# A minibinder interface with the UPF0122 protein DHN18_01665

The target is the bacterial UPF0122 protein DHN18_01665, or possibly one domain of it. Its site is mostly helical, with nonpolar side chains interspersed with charged ones.

Target sequence: MKNQTYRMTMLLDFYGEILTQRQREFFDLYYNEDLSLAEIAENYGISRQGVRDAIVRAETAMEELEDKTGLLKRFMRLREKIDAIEAAAAEIQKLNYRQYDNPELERLAGEIRTCAAALKE

Starting minibinder, 67 residues: MFKVYFKIISRLVDKIEESGSIDDEAIERIASEVEKILEEKYGAAIFSLEYLKILTRALIEARKKNQ

Folding the sequences together gives this model.
Amino acid sequence: MKNQTYRMTMLLDFYGEILTQRQREFFDLYYNEDLSLAEIAENYGISRQGVRDAIVRAETAMEELEDKTGLLKRFMRLREKIDAIEAAAAEIQKLNYRQYDNPELERLAGEIRTCAAALKE
Amino acid sequence: MFKVYFKIISRLVDKIEESGSIDDEAIERIASEVEKILEEKYGAAIFSLEYLKILTRALIEARKKNQ
Repeated sequence: MKNQTYRMTMLLDFYGEILTQRQREFFDLYYNEDLSLAEIAENYGISRQGVRDAIVRAETAMEELEDKTGLLKRFMRLREKIDAIEAAAAEIQKLNYRQYDNPELERLAGEIRTCAAALKE
Repeated sequence: MFKVYFKIISRLVDKIEESGSIDDEAIERIASEVEKILEEKYGAAIFSLEYLKILTRALIEARKKNQ
């Protein structure tokens, strides 16, 4: 599972609405279901090159849309901030457990983590 | 939240295309409606109206190119 596979999955989640049905099906089978080009081609009765062309066109279309919008980049940046907030709250819980054992601090840090998790959904 | 933007925009674009062509005024209306829907669903509109117009225009153009 390379960074490219993760990126392609994220692109499909964000931008899949611009793809044709065939492009979306082939892209999903290739990147999410881990089928080979040959397996997809056999299942659909077309050449491997035809499958590859559809996947490449889908990837190109979604990457061009991301170049124009930066929506995936904005999401990843926001998620980084939320992860940092959650990590700080987790560190507060660890410190509290080791040194203070204060139930109010445990409750407050727990609430922060719950909110952070909800924001990432 | 982030993943639903283009689904919502696409639905609104389809609706307007049924009644006519999409111009700049339609893009403004779509962006405003997207802002309202997301504010209602998530309690905040995290993107500016100008950015939502960019998303809408980019989606319309990308659909044309890819069809």

Binder helix 1 meets target Phe14, Tyr15 and Leu71, while binder helix 3 runs from target Thr69 and Arg74 to Ile18 and Gln23. All structures and binding effects here are computed rather than measured, however plausible they look. Each design applies one or two swaps to the incumbent, the best binder so far.

## Helix 1 and the loop before helix 3

The first design makes the swap F6M in helix 1, where the phenylalanine rests against target Tyr15, Leu65 and Leu71. It is a better predicted binder and becomes the incumbent. Methionine keeps those neighbours and adds target Phe14, while binder Ala58 now meets target Lys68. A flexible nonpolar chain may fit this patch more easily than a rigid ring.

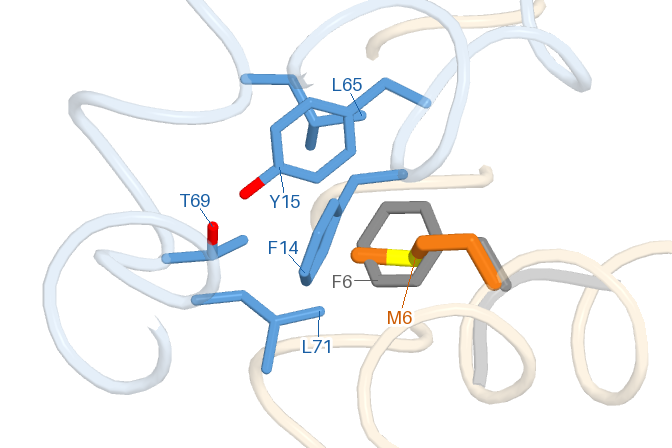
F6M beside target Phe14, Tyr15, Leu65 and Leu71, with the old side chain gray, the new one orange and target residues blue. Throughout, dashed lines are the polar contacts of just the one model drawn; a bond that most other predictions lack is treated as absent in the text.

K3V and M6F come next, both in helix 1. Binder Lys3 touches target Phe14 and forms a salt bridge with Asp13, and binder Met6 occupies the patch just described. The result is a large predicted loss. Valine keeps the contacts but not the bridge, and binder Phe47 parts from target Arg74. Undoing F6M probably contributes, and valine, which helices accommodate poorly, may add to the cost.

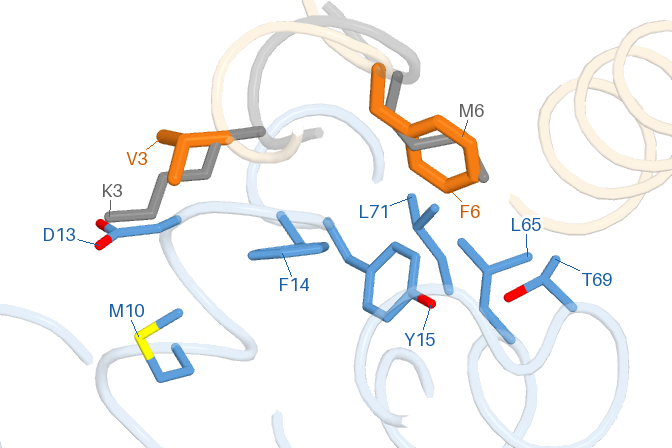
K3V and M6F with target Asp13, Phe14, Tyr15, Leu65 and Leu71.

In the loop before helix 3, F47W enlarges a ring that lies against target Leu71 and Arg74. This design is expected to be a weaker binder. Tryptophan reaches the same residues, but binder Tyr51 loses its hydrogen bond to target Arg74, and binder Met6 leaves target Leu65. The extra bulk may disturb the arrangement around the arginine.

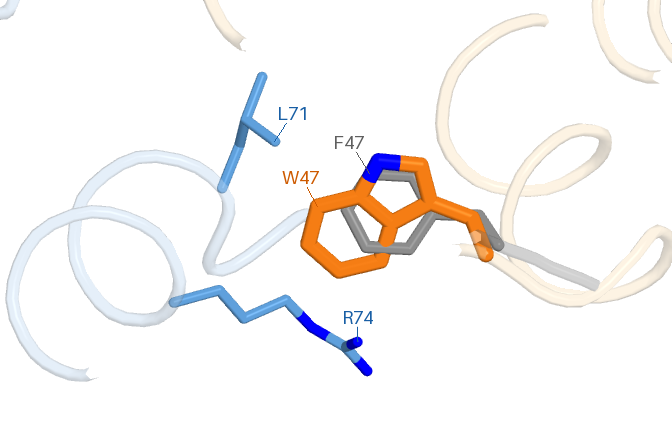
F47W next to target Leu71 and Arg74.

F2Y adds a hydroxyl to a helix 1 ring nestled among target Phe14, Leu71, Arg74, Phe75 and Leu78. Predicted binding is essentially unchanged, and the incumbent stays. Tyrosine retains all those partners, suggesting that the ring does the work and the hydroxyl is merely tolerated.

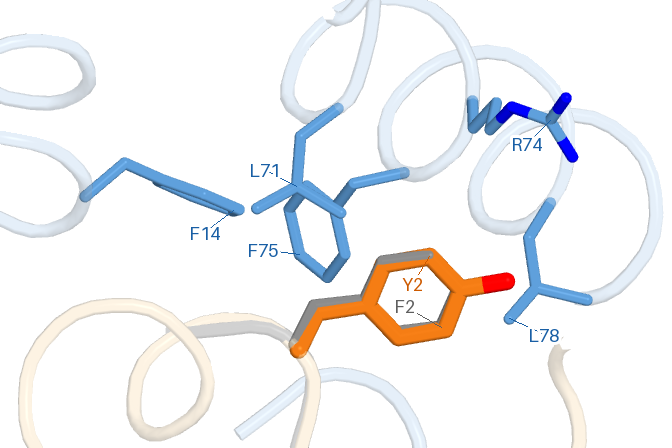
F2Y among target Phe14, Leu71, Arg74, Phe75 and Leu78.

## Contacts along helices 1 and 3

K7Q alters a helix 1 lysine lying against target Glu17, and L59K a helix 3 leucine touching target Ile18. Together they give a much poorer predicted binder. The design cannot be placed reliably on the target, so its new contacts are unknown. A charge facing the nonpolar isoleucine is one possible cause, but the swaps cannot be separated.

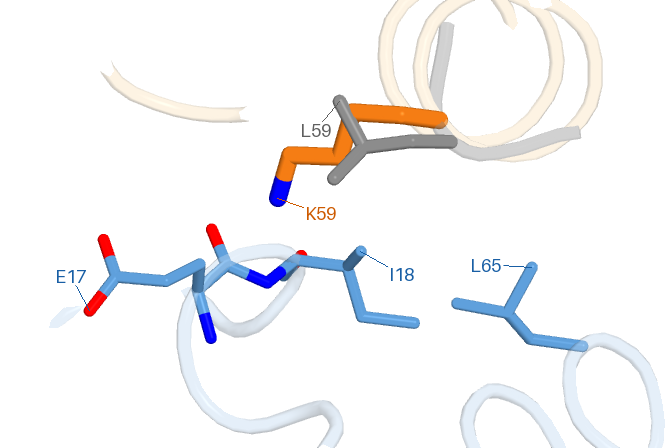
L59K, overlaid on the incumbent's pose, near target Glu17, Ile18 and Leu65.

The next design combines M1H and E61A. At the binder's N-terminus, Met1 shares a backbone-to-backbone hydrogen bond with target Glu121, while Glu61 in binder helix 3 forms a salt bridge with target Lys68. A predicted loss follows. Histidine only grazes target Leu119 and Glu121, and alanine scarcely reaches the lysine. Either missing polar interaction could be responsible.

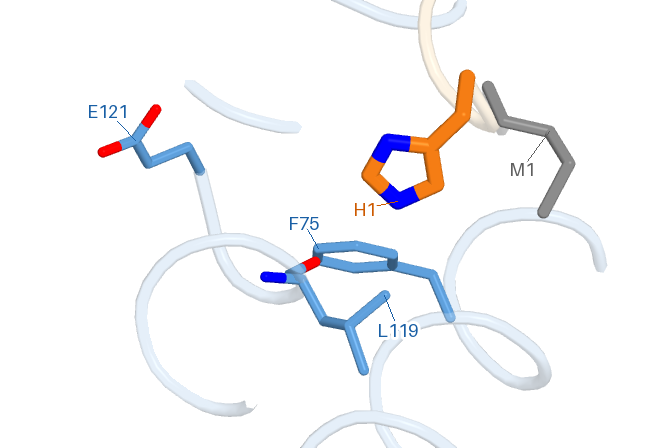
M1H near target Phe75, Leu119 and Glu121.

F2L replaces the helix 1 ring that contacts target Phe14, Leu71, Arg74, Phe75 and Leu78. The design is a poorer predicted binder. Leucine reaches only target Phe14 and Phe75. Given that tyrosine is tolerated, this position seems to need the breadth of an aromatic ring as well as nonpolar character.

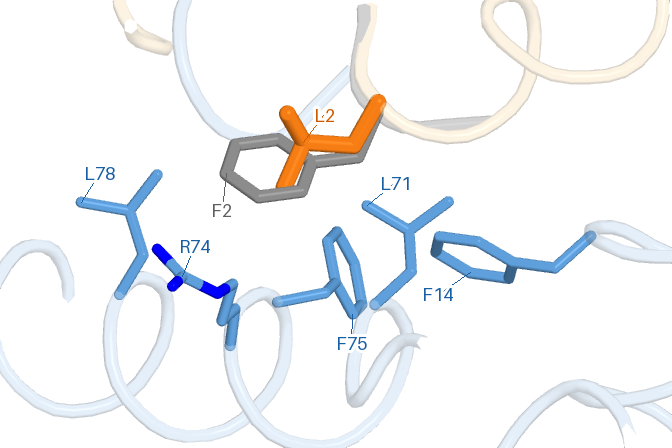
F2L with target Phe14, Leu71, Arg74, Phe75 and Leu78.

In helix 3, Y51E replaces a tyrosine that leans on target Thr69 and Arg74, hydrogen bonding to the threonine's backbone and to the arginine. Binding is expected to be far weaker. Glutamate forms a salt bridge with target Arg74 but gives up the tyrosine's other interactions. Binder Phe2 also loses target Leu78, and binder Met6 loses target Leu65. Charge pairing apparently cannot substitute for the ring and its backbone hydrogen bond.

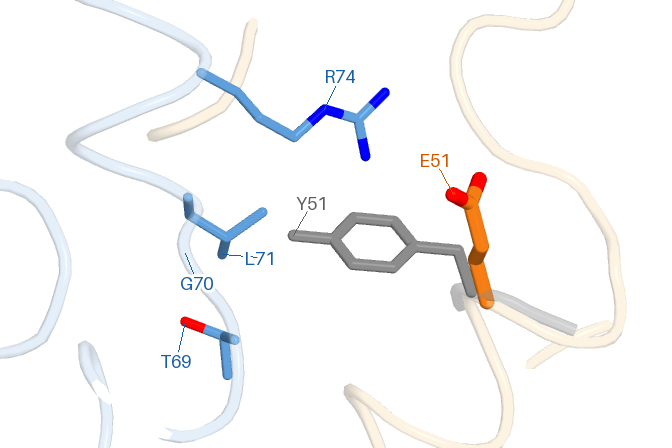
Y51E beside target Thr69, Gly70, Leu71 and Arg74.

K3A shortens the helix 1 lysine that touches target Phe14 and pairs with Asp13, while I22L changes a loop residue with no persistent target contact. The outcome is a predicted gain, and both swaps are carried forward. Alanine still meets both target residues, and the new leucine stays out of the interface. Binder Met6 loses target Leu65, and binder Phe47 loses target Arg74. The contacts do not explain the gain, though the salt bridge from binder position 3 appears dispensable.

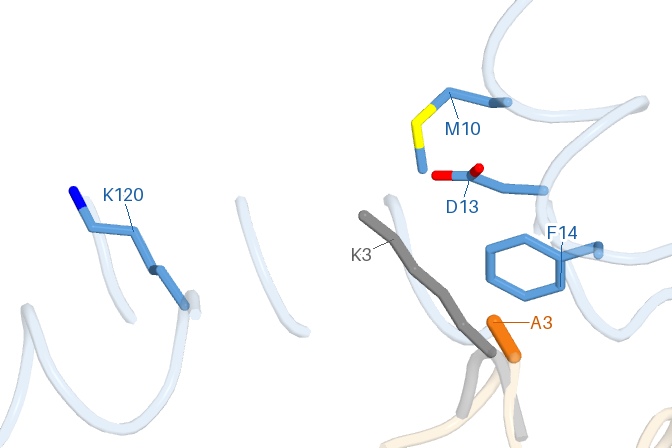
K3A near target Met10, Asp13, Phe14 and Lys120.

## Helix 3 and its neighbours

Y51F removes the hydroxyl of the tyrosine that hydrogen bonds to target Arg74 and the Thr69 backbone. It comes with K65R, at a helix 3 lysine paired with target Glu64. This design is a poorer predicted binder. Phenylalanine still lies against target Arg74 but makes neither hydrogen bond, and the new arginine keeps the salt bridge while approaching positively charged target Lys68. Lost hydrogen bonding, repulsion or both may be at work.

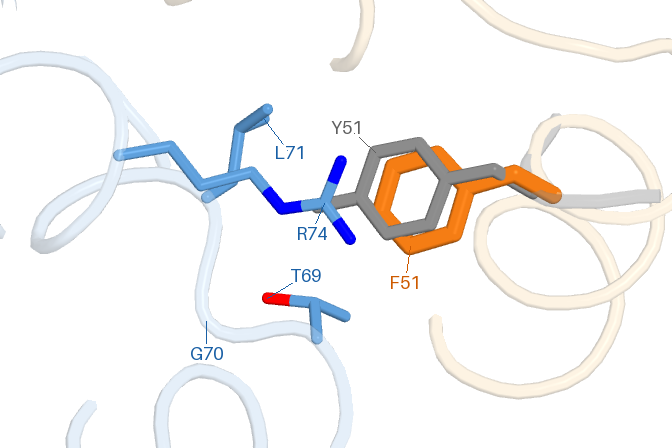
Y51F with target Thr69, Gly70, Leu71 and Arg74.

F47W returns alongside L55M. The loop phenylalanine touches target Leu71, and the helix 3 leucine touches target Thr69. The pair brings a large predicted loss. Tryptophan adds target Arg74 and methionine adds target Leu71, but binder Phe2 loses its contact with that arginine. As when tried alone, tryptophan may interfere with the arginine's other partners, although the methionine's share is unknown.

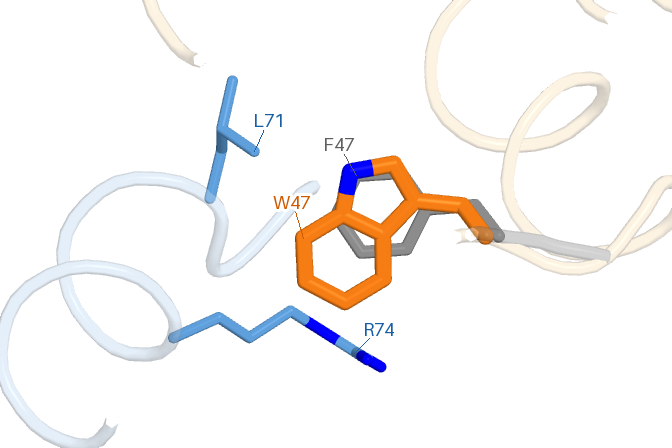
F47W beside target Leu71 and Arg74.

I8V changes a helix 1 residue with no lasting target contact, and L59F changes the helix 3 leucine against target Ile18. The design is expected to be a stronger binder and becomes the incumbent. Phenylalanine spans target Glu17 and Ile18, while binder Lys7 leaves that glutamate. Binder Met6 regains target Leu65, and binder Leu55 reaches target Leu71. Broader nonpolar coverage by the ring is a plausible reason, but I8V may contribute indirectly.

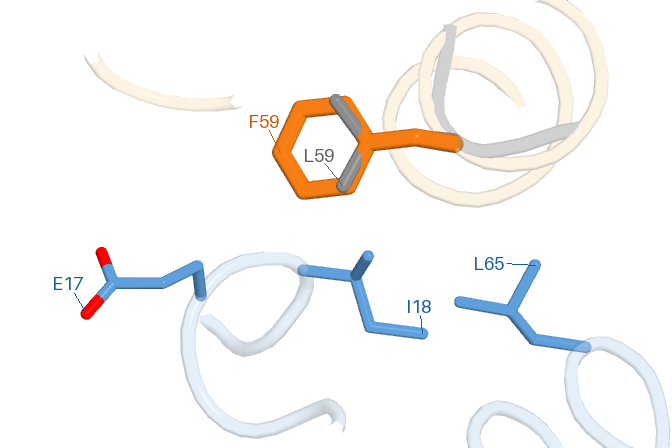
L59F near target Glu17, Ile18 and Leu65.

F47P and Y51E replace the loop ring on target Leu71 and the tyrosine bonded to target Thr69 and Arg74. The resulting design is a far poorer predicted binder. Proline makes no consistent target contact, glutamate offers only a salt bridge to the arginine, and binder Phe2 slips off target Leu71. Y51E was costly alone and could account for much of this, leaving the proline's effect uncertain.

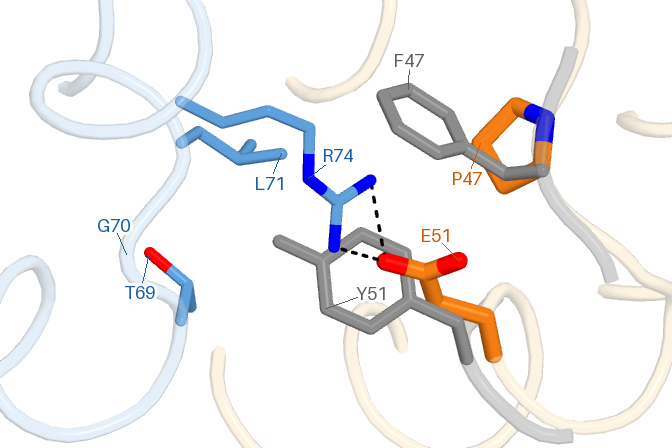
F47P and Y51E with target Thr69, Gly70, Leu71 and Arg74.

A58V and F59H alter adjacent helix 3 residues, the alanine touching target Lys68 and the phenylalanine covering target Glu17 and Ile18. Weaker binding is predicted. Valine adds target Leu65 and Thr69, histidine retains only target Ile18, and the salt bridge from binder Glu61 to target Lys68 disappears. Binder Met6 and Leu55 also lose some packing. Valine may crowd the interface, or the smaller, more polar ring may cover it less well.

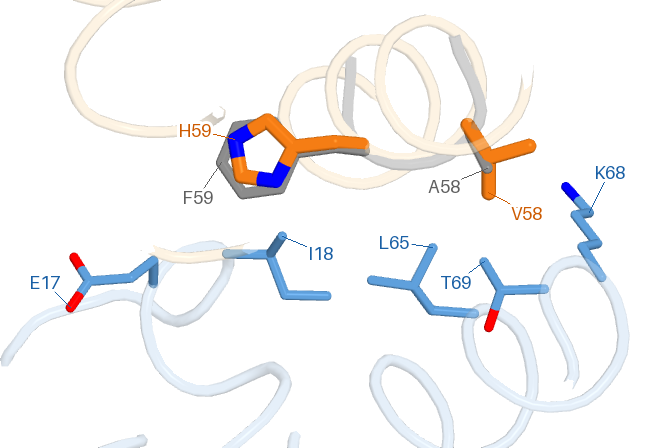
A58V and F59H among target Glu17, Ile18, Leu65, Lys68 and Thr69.

## The surfaces around target Arg74, Lys68 and Ile18

F2Y is now paired with Y51W. Binder Phe2 sits in the cluster around target Phe14 and Phe75, and binder Tyr51 hydrogen bonds to target Thr69 and Arg74. The predicted loss is large. Tryptophan touches the threonine but forms neither bond, and the new tyrosine misses target Leu78. Because F2Y alone was neutral in an earlier incumbent, Y51W is the likelier cause, perhaps because its larger ring cannot reproduce tyrosine's bonding geometry.

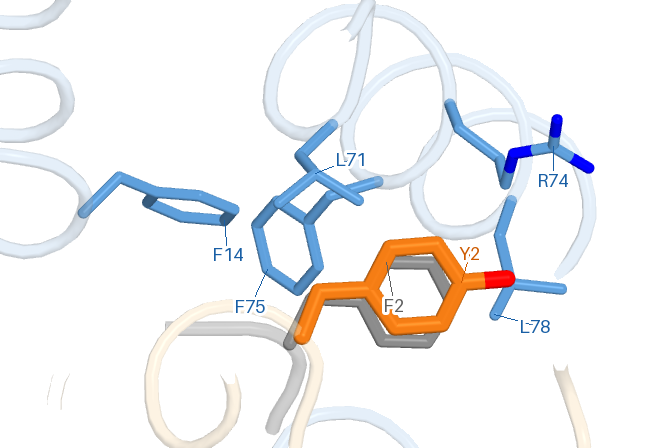
F2Y beside target Phe14, Leu71, Arg74, Phe75 and Leu78.

Another design joins F2Y, in that same cluster, with R63K, at a helix 3 arginine resting on target Ile18. Predicted binding stays about level, and neither swap is kept. Both new side chains preserve the old contacts, and binder Gln67 gains a hydrogen bond to the backbone of target Ile18. Lysine's hydrocarbon stem can probably stand in for arginine's.

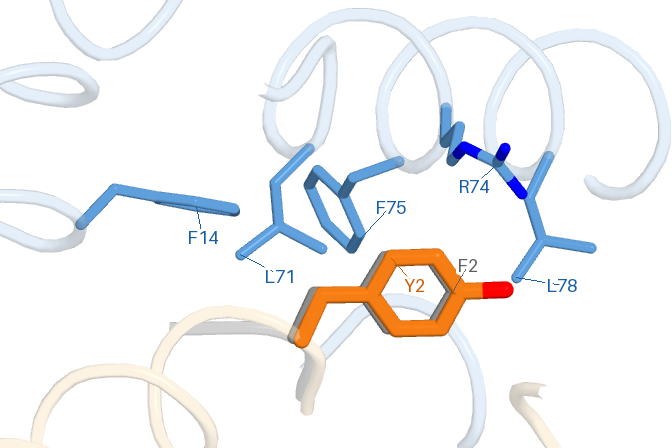
F2Y surrounded by target Phe14, Leu71, Arg74, Phe75 and Leu78.

L55Q and E61K change a helix 3 leucine against target Thr69 and Leu71 and the glutamate paired with target Lys68. This is expected to be a much weaker binder. Glutamine keeps only the threonine contact, and the new lysine lies close to the target's own. Farther away, binder Lys7 loses its bonds to target Asp13. Charge repulsion and reduced nonpolar packing may both contribute.

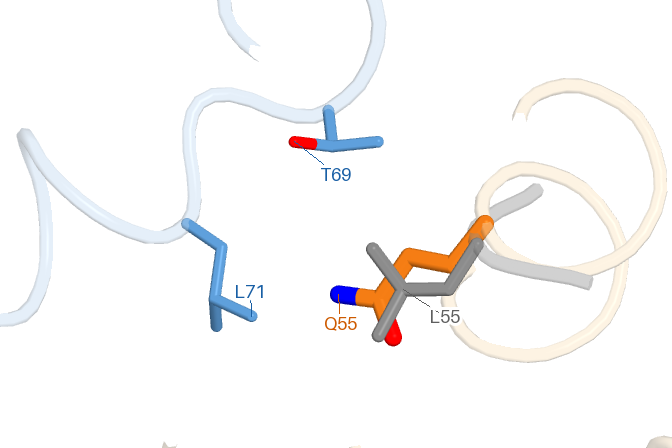
L55Q next to target Thr69 and Leu71.

F59S and A62E replace the helix 3 ring over target Glu17 and Ile18 and an alanine tucked against target Ile18 and Leu65. A large predicted loss results. Serine only brushes the isoleucine and leucine, while glutamate forms a salt bridge with target Lys68 but approaches negatively charged target Glu64. Poorer nonpolar coverage and repulsion plausibly outweigh the new bridge.

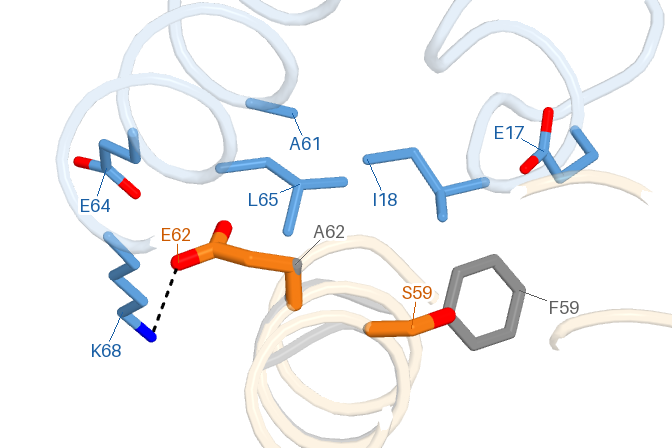
F59S and A62E with target Glu17, Ile18, Glu64, Leu65 and Lys68.

## The complete interface

The best design carries F6M, K3A, I22L, I8V and L59F. It is a far better predicted binder than the start, and its interface is modelled with confidence.

Final sequence: MFAVYMKVISRLVDKIEESGSLDDEAIERIASEVEKILEEKYGAAIFSLEYLKILTRAFIEARKKNQ

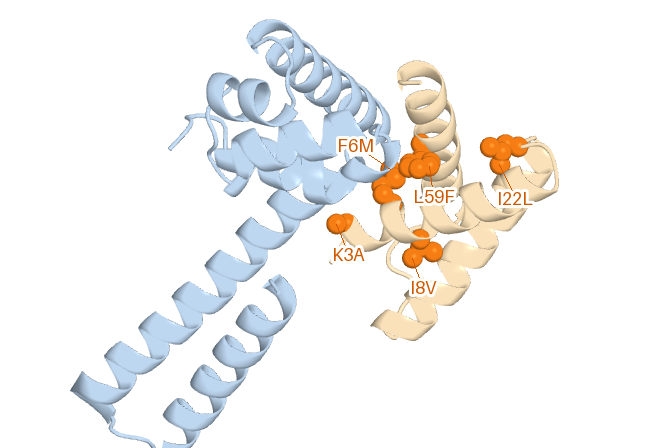
The final complex, with the target pale blue, the binder pale orange and side chains that differ from the start as orange spheres.

On binder helix 1, the predictions favor phenylalanine or tyrosine at position 2, spanning the cluster around target Phe14 and Phe75, and flexible methionine at position 6, against target Tyr15 and Leu71. Alanine suffices at binder position 3, with binder Lys7 pairing with target Asp13. In the binder loop, phenylalanine is preferred to tryptophan at position 47.

On binder helix 3, they favor Tyr51, whose hydrogen bond to the target Thr69 backbone no tested replacement reproduces. Evidence from paired swaps, which is less certain, supports binder Leu55 and Phe59 for nonpolar coverage, small residues at positions 58 and 62, and binder Glu61 and Lys65 opposite target Lys68 and Glu64, respectively. The predictions disfavor shrinking the ring at binder position 2, replacing binder Tyr51, putting polar groups at binder positions 55, 59 or 62, and bringing like charges near target Glu64 or Lys68.